# Reading a Nanobody Interface on a PTS IIB Protein, One Mutation at a Time

## The target and its site

Our target is the PTS sugar transporter subunit IIB from Gammaproteobacteria; proteins of this family help relay a phosphate group to sugars entering the cell. The binder is a nanobody, a single antibody domain that reaches its target mainly through three loops, CDR1, CDR2 and CDR3. Numbering for both proteins simply counts along the chains shown here.

Target sequence: MNKILLVCAAGMSTSMLMKRMKDYACSIGHESVIEAHGVDVLKDVIAKYDVVLVAPQIRFKLAEIQKLAEMHGKKSDAINPLQYGAMNGEKVYQQAIDLISSK

Starting nanobody: QVQLQESGGGLVQAGGSLRLSCAASGNIYRIIYSGWYRQAPGKEREFVAGIFDNGRTYYADSVKGRFTISRDNAKNTVYLQMNSLKPEDTAVYYCAVDAATEDEPEEPYEYWGQGTQVTVSS

Predicted structure:
């Protein structure tokens, strides 16, 4: 089971992107947990997840988020903004899986 | 590379309006995302508004209904129309984009402007 965290800014909706990611995961037989949290609670929740993806709107916090993720042994990266803007759940999900598998 | 220049900041009375502009220049292939951010003294930088190349917009809750982001693709310029300004909106406003250059059209990078001061007096 893959546990994917999307980090977003307050007031942002990621519900459609998350739904499309969940739908794709289901279609390929993956059991995945995909959840979104604001950066303000990240320290409290990060240990529950395998990988952290950062929304383009808060990409300026990427270095801070990556440092925290490394302290917990977690991979992280900014979501490809082309795929985020298009709500491409398949490609964003694949980005997360590729990060989990990377060395 | 890509350079961003903000303009339109200044001093305004509460209830007033300002329009910020951010002009992008350089060997731009595509601007995928443009965003406005702000930082008040002693506070962390925060997201204000963003727009993607398909026209989809996002706003922080604190500015919804008062601020409007828009773009002019012919000029590679993004705008922030700020209405009903409050003293709490006082900050340095920064423009940022995710853009691909003609050298690397498949690889967007993040670029930032230098910021423009907005001061709202009571």
């Amino acid at each position: 089971m893959n546990k994917i965290l999307l980090v977003c800014a307050a007031g942002m909706s990621t519900s459609m992107l998350m739904k499309r990611m969940k739908d794709y995961a289901c279609s390929i037989g993956h059991e995945s947990v995909i959840e979104a949290h604001g950066v303000d609670v990240l320290k409290d929740v990060i240990a529950k997840y395998d990988v952290v993806l950062v929304a383009p709107q808060i990409r300026f916090k990427l270095a801070e988020i990556q440092k925290l993720a490394e302290m917990h042994g977690k991979k992280s990266d900014a979501i490809n903004p082309l795929q985020y803007g298009a709500m491409n759940g398949e490609k964003v999900y694949q980005q997360a899986i590729d990060l989990i598998s990377s060395k | 590379q890509v350079q961003l220049q903000e303009s339109g900041g200044g001093l305004v009375q509460a209830g007033g309006s300002l329009r910020l502009s951010c002009a992008a220049s350089g060997n731009i292939y595509r601007i995928i995302y443009s965003g406005w951010y702000r930082q008040a003294p002693g506070k962390e930088r925060e997201f204000v508004a963003g727009i993607f190349d398909n026209g989809r917009t996002y706003y922080a809750d604190s500015v919804k209904g008062r601020f409007t982001i828009s773009r002019d693709n012919a000029k590679n310029t993004v705008y922030l129309q700020m209405n009903s300004l409050k003293p709490e909106d006082t900050a340095v406003y920064y423009c940022a984009v995710d853009a691909a250059t003609e050298d690397e059209p498949e690889e967007p990078y993040e670029y930032w402007g230098q910021g423009t001061q907005v001061t709202v007096s009571s």

The modelled site on the target mixes greasy and charged surface. Target residues M12, P56, F60, P81, L82 and M87 offer apolar contacts, Y84 adds an aromatic ring, and R20, R59 and K61 bring positive charge. In the starting model, binder residue F52 sits against P56, Y84 and G85, while D98 and E44 form salt bridges with R59 and K61. Binder framework residues Y37, R45, F47 and W112 fill in around Q57 and F60.

The structures and the outcomes below are all computed, and no experiment has confirmed them. Each mutant is compared with the parent sequence, meaning the best design so far, and a mutation is carried forward only if it is predicted to improve on that parent.

## F52Y in CDR2

What happens when phenylalanine 52 of the binder gains a hydroxyl group and becomes tyrosine?

Prediction: binding is much weaker, and the parent sequence stays as it is. In the parent, F52 packs against target residues P56, Y84 and G85. The model finds no reliable placement for the mutant, so its new contacts cannot be read. A likely reason is that the added polar group sits poorly in a largely apolar contact.

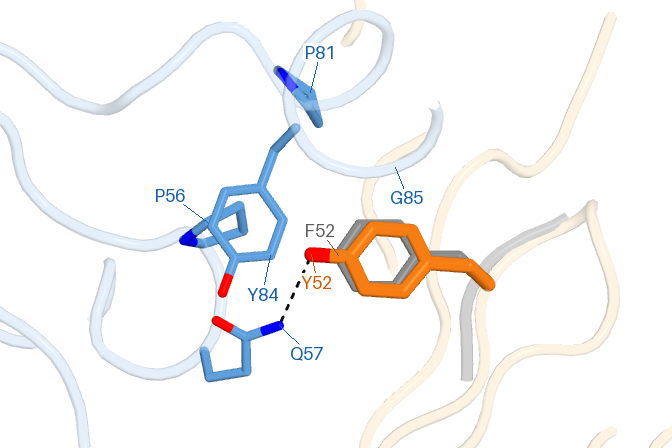
F52Y, with the old side chain in gray, the new one in orange and target residues P56, Q57, P81, Y84 and G85 in blue. Here and below, any dashes link polar atoms that lie close in one sampled model; the text follows the consensus of the predictions, so the two can differ.

## Y58F in CDR2

Now the reverse exchange, further along the same loop: what if tyrosine 58 loses its hydroxyl?

Prediction: the modelled interaction gets stronger, and F58 joins the parent sequence. Y58 touches only M12 of the target, whereas F58 packs on M12, Y84 and M87. The less polar ring probably suits these neighbors better, two of them methionines.

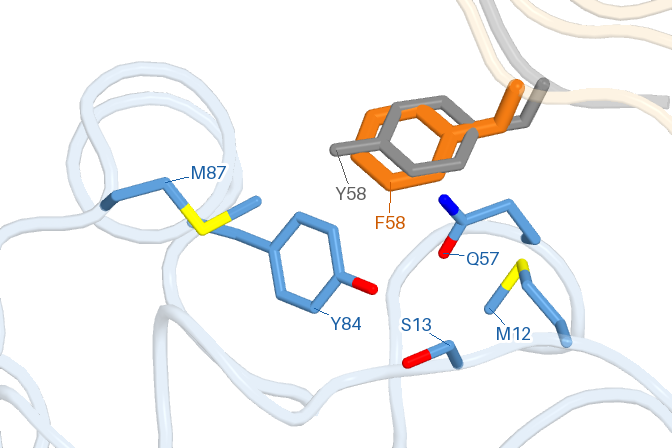
Y58F beside target residues M12, S13, Q57, Y84 and M87.

## D98H in CDR3

Does histidine serve better than aspartate at position 98?

Prediction: affinity is far lower, so D98 remains. In the parent, D98 forms a salt bridge with the target's R59 and also packs on P81. No dependable pose emerges for H98. Losing a negative charge that faces an arginine is a plausible cause.

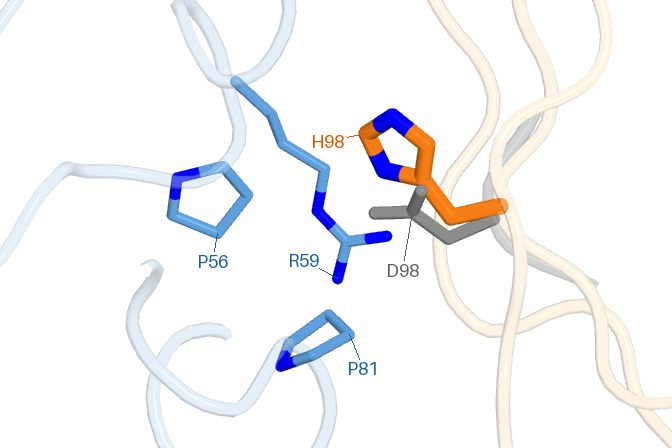
D98H laid onto the earlier design's pose, with target residues P56, R59 and P81.

## F52Y, beside F58

The parent sequence now carries F58. Does that make tyrosine acceptable at position 52?

Prediction: no, the modelled interface again deteriorates sharply, and F52 is kept. The parent's F52 still rests on P56, Y84 and G85, and the mutant once more lacks a trustworthy pose. The inference from the first attempt still fits: a hydroxyl appears unwelcome here, with either residue at position 58.

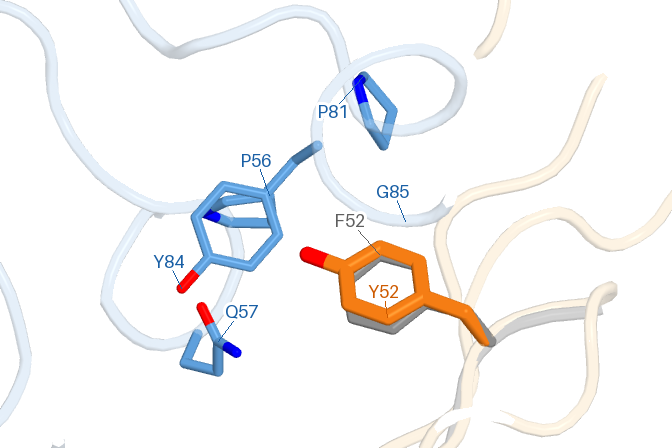
F52Y laid onto the earlier design's pose, with target residues P56, Q57, P81, Y84 and G85.

## F58V in CDR2

Position 58 is now phenylalanine. Would valine, also apolar but much smaller, do the same job?

Prediction: the mutant binds far more weakly, and F58 stays. The parent's ring spans M12, Y84 and M87 on the target. For V58 the model settles on no clear arrangement. Valine is greasy enough, so its small size and missing ring are the likelier problem.

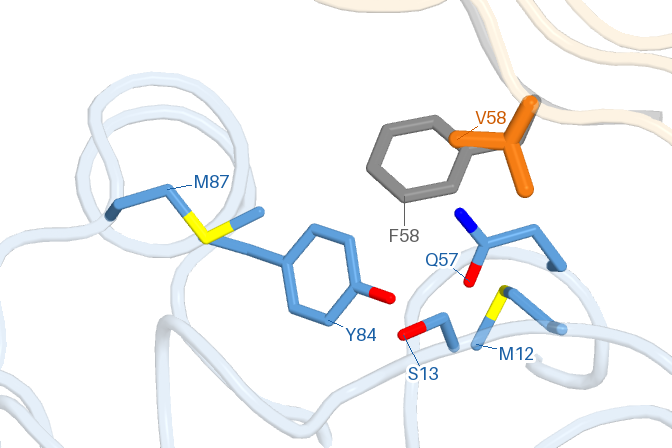
F58V beside target residues M12, S13, Q57, Y84 and M87.

## F52L in CDR2

Tyrosine changes the polarity of position 52. What if the residue stays apolar but loses its ring, as in leucine?

Prediction: affinity drops steeply, and the parent sequence is unchanged. F52 contacts P56, Y84 and G85 in the parent, and L52 yields no pose worth interpreting. Since leucine is fully apolar, the result suggests that greasiness alone is not enough and that the aromatic ring matters too.

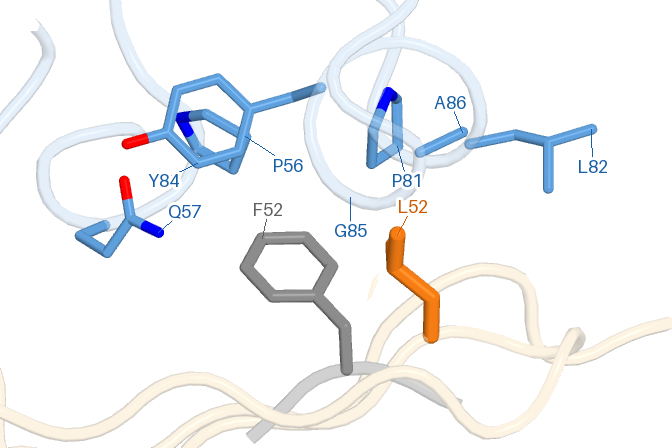
F52L beside target residues P56, Q57, P81, L82, Y84, G85 and A86.

## N54Y in CDR2

Can a large aromatic residue replace the small, polar asparagine at position 54?

Prediction: the modelled interaction becomes much weaker, so N54 is retained. The side chain of N54 makes a hydrogen bond to the backbone of the target's G85. The mutant's placement is too uncertain to show whether any such bond survives. Tyrosine is far bulkier, and that bulk may not fit where asparagine does.

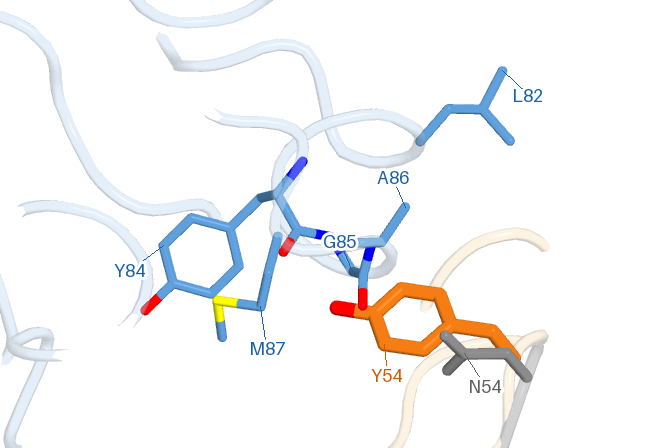
N54Y laid onto the earlier design's pose, with target residues L82, Y84, G85, A86 and M87.

## R56Y in CDR2

What if arginine 56 gives up its charge and becomes tyrosine?

Prediction: binding is far weaker, and R56 stays in place. In the parent, the R56 side chain hydrogen-bonds to the backbone of G85 and packs on M87. Y56 has no confidently modelled position, so neither contact can be traced. Arginine's long, flexible, charged chain probably does both jobs in a way the rigid ring cannot.

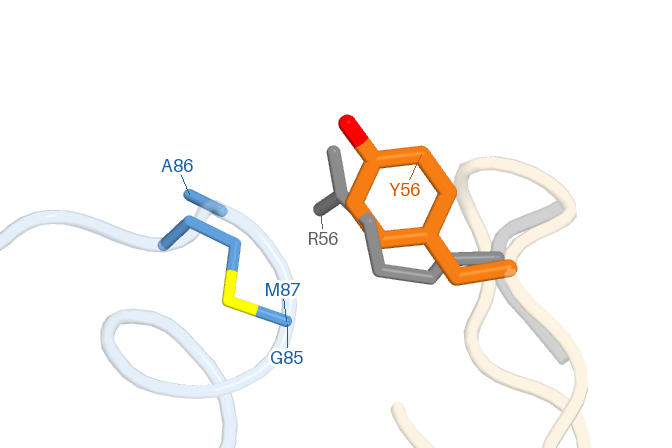
R56Y beside target residues G85, A86 and M87.

## E110D in CDR3

Glutamate and aspartate carry the same charge, but aspartate is shorter. Does that matter at position 110?

Prediction: it matters a great deal, with a large fall in affinity, and E110 is kept. The parent's E110 packs on the target's R59. No reliable contacts can be assigned to D110. As the charge is unchanged, the shorter reach is the natural suspect.

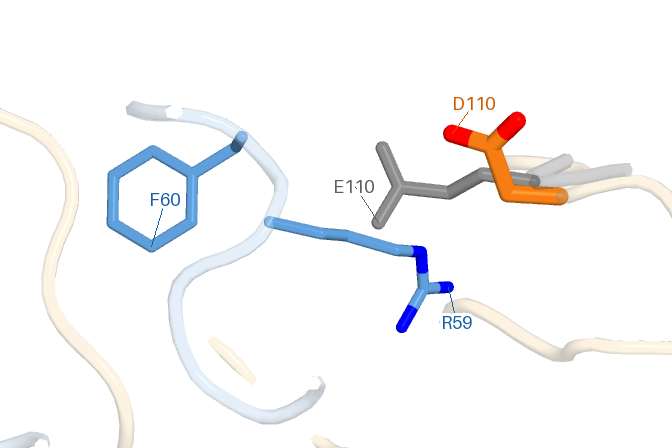
E110D beside target residues R59 and F60.

## F52Q in CDR2

Back to position 52: can glutamine, a longer and fully polar side chain, take the place of phenylalanine?

Prediction: the modelled interface becomes much worse, and F52 remains. The parent has F52 against P56, Y84 and G85, while the glutamine mutant cannot be placed with confidence. Its polar amide is probably a poor substitute for an apolar ring.

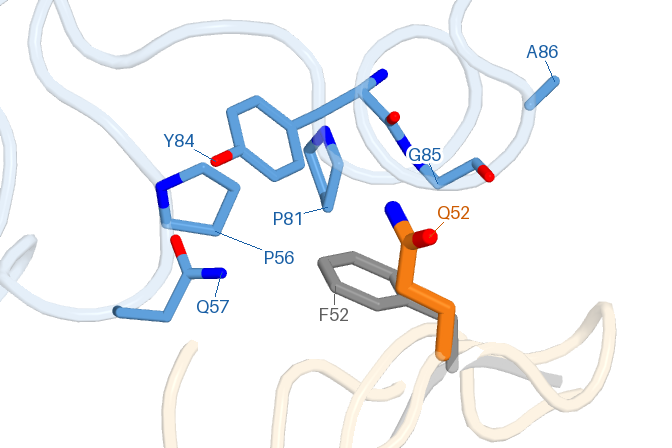
F52Q laid onto the earlier design's pose, with target residues P56, Q57, P81, Y84, G85 and A86.

## D53I in CDR2

Next door, what follows if charged aspartate 53 becomes apolar isoleucine?

Prediction: the mutant binds more tightly, and I53 joins F58 in the parent sequence. The contacts explain little of this. Both D53 and I53 only graze the target's L82. Elsewhere, F52 gains packing on Q57, while D98 loses its packing on P81. An apolar residue may simply be more at ease near a leucine, but the evidence is thin.

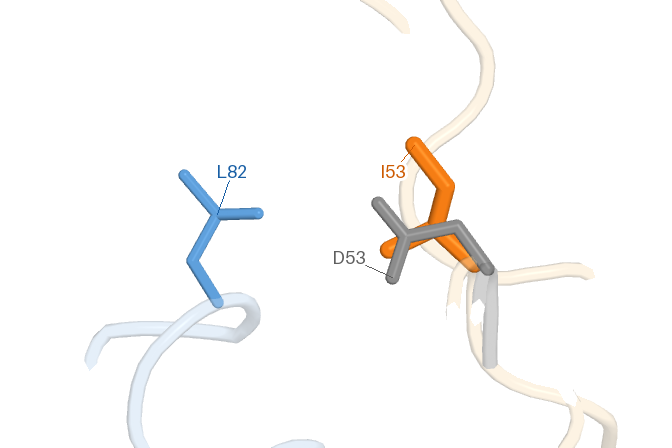
D53I beside target residue L82.

## F52N in CDR2

With I53 now alongside, does the short, polar asparagine work at position 52?

Prediction: affinity is far lower, and the parent sequence holds. F52 now packs on Q57 as well as P56, Y84 and G85, and the model offers no firm pose for N52. Asparagine is both smaller and more polar than phenylalanine, so it probably cannot replace that broad packing.

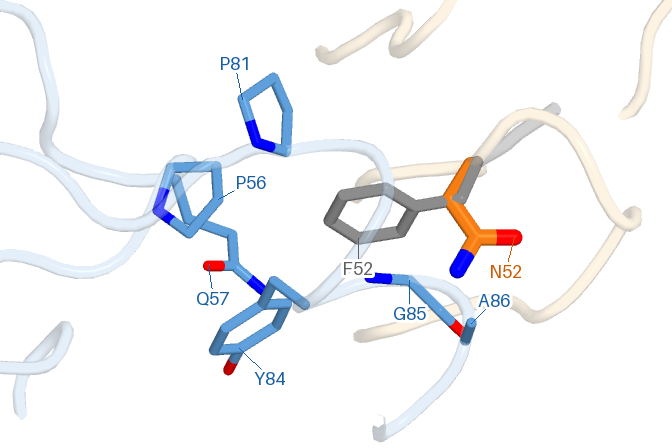
F52N laid onto the earlier design's pose, with target residues P56, Q57, P81, Y84, G85 and A86.

## F58L in CDR2

Valine is small. Does leucine, bulkier but still without a ring, satisfy position 58?

Prediction: it does not; binding is much weaker, and F58 stays. This time the mutant's contacts are visible. L58 keeps M12 and Y84 and adds Q57, but loses M87. Around it, Y33 and F52 both lose their packing on Q57. The aromatic ring therefore seems to matter beyond its own direct contacts.

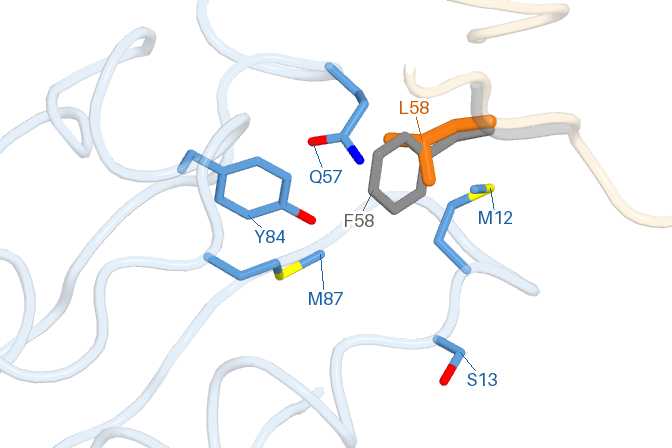
F58L beside target residues M12, S13, Q57, Y84 and M87.

## Y33K in CDR1

Turning to CDR1, can lysine stand in for tyrosine 33?

Prediction: the mutant binds far more weakly, so Y33 is kept. Y33 packs on the target's Q57, whereas K33 shifts to P56. F52 also loses its contact with Q57. Exchanging a broad ring for a flexible charged chain probably leaves this area less well packed.

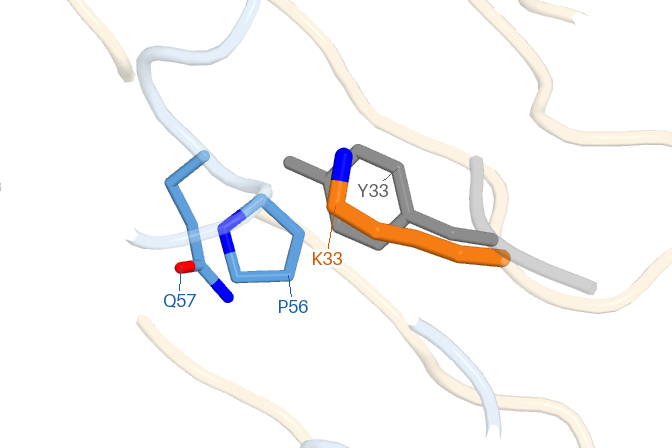
Y33K beside target residues P56 and Q57.

## D98H, beside I53

Histidine at position 98 returns, in a parent sequence that now has I53 as well as F58. Is the answer the same?

Prediction: it reverses, and the modelled interaction gets much stronger, so H98 is carried forward. In this parent, D98 makes only slight contact with P56, R59 and P81, so there is less to lose than when it held a salt bridge. H98 packs on P56 and R59. Nearby, P108 gains packing on P81, and E110 gains packing on F60. Why the gain is so large remains unclear from the contacts.

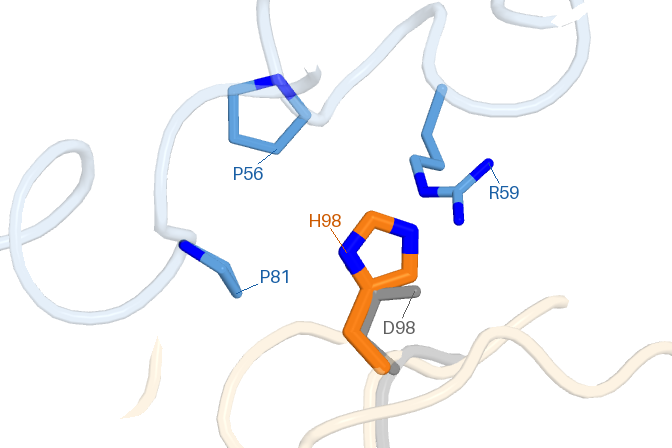
D98H beside target residues P56, R59 and P81.

## P108Q in CDR3

Does it matter whether position 108 holds a rigid proline or a flexible, polar glutamine?

Prediction: hardly at all; affinity is about the same, and the parent sequence keeps P108. Both residues pack on the target's P81, and that shared contact is consistent with the level result.

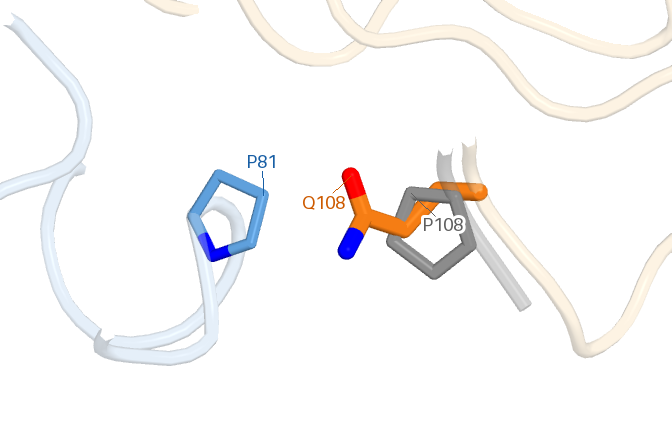
P108Q beside target residue P81.

## H98F in CDR3

Position 98 now holds histidine. Would a purely apolar ring, phenylalanine, be better still?

Prediction: binding is weaker, though not drastically so, and H98 stays. F98 keeps R59 and gains P81 but gives up P56. Meanwhile P108 loses its packing on P81, and E110 loses F60. The new contact with P81 apparently does not make up for those losses.

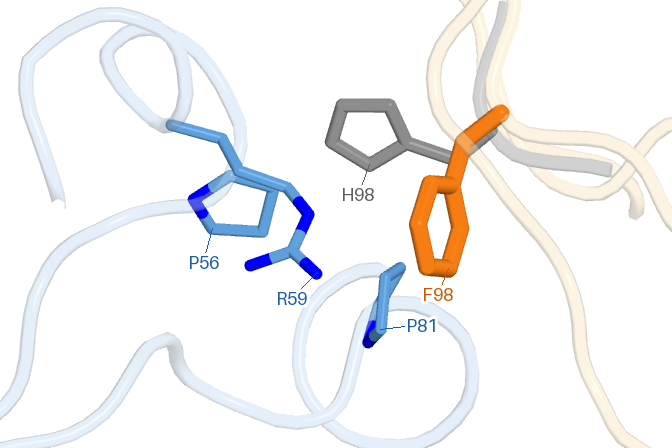
H98F beside target residues P56, R59 and P81.

## The resulting design

The best design overall carries Y58F, D53I and D98H, and its predicted affinity is far higher than that of the starting nanobody.

Final nanobody: QVQLQESGGGLVQAGGSLRLSCAASGNIYRIIYSGWYRQAPGKEREFVAGIFINGRTFYADSVKGRFTISRDNAKNTVYLQMNSLKPEDTAVYYCAVHAATEDEPEEPYEYWGQGTQVTVSS

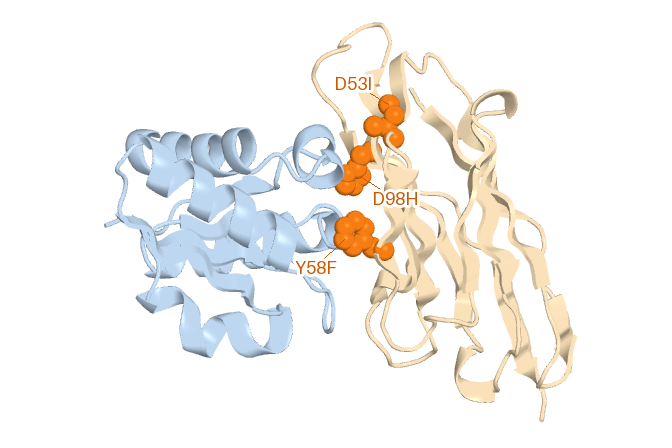
The whole final complex, with the target in pale blue, the binder in pale orange and the side chains that differ from the start as orange spheres.

## What this target wants from a binder

The predictions favor an aromatic, apolar core in CDR2. Position 52 calls for phenylalanine: tyrosine, leucine, glutamine and asparagine are all predicted to be much worse against the surface formed by P56, Y84 and G85. Position 58 also favors phenylalanine, which outdoes tyrosine, valine and leucine near M12, Y84 and M87.

Around that core, specific polar side chains appear to matter. N54 and R56 both reach the backbone of G85, and E110 meets R59 with a length that aspartate lacks. Only one replacement was modelled at each of these positions, so the case for them is narrower. The same is true of Y33, where lysine fares badly.

Position 98 teaches caution. Histidine is predicted to hurt beside D53 and to help beside I53, so its value depends on its surroundings; phenylalanine is less favorable there. I53 itself looks helpful, for reasons the contacts barely show. Position 108 seems tolerant, at least of glutamine.

For this site, then, the predictions advise against polar or ringless side chains at 52, ringless ones at 58, and a shortened acid at 110. They also favor testing a rejected mutation again once its neighbors have changed.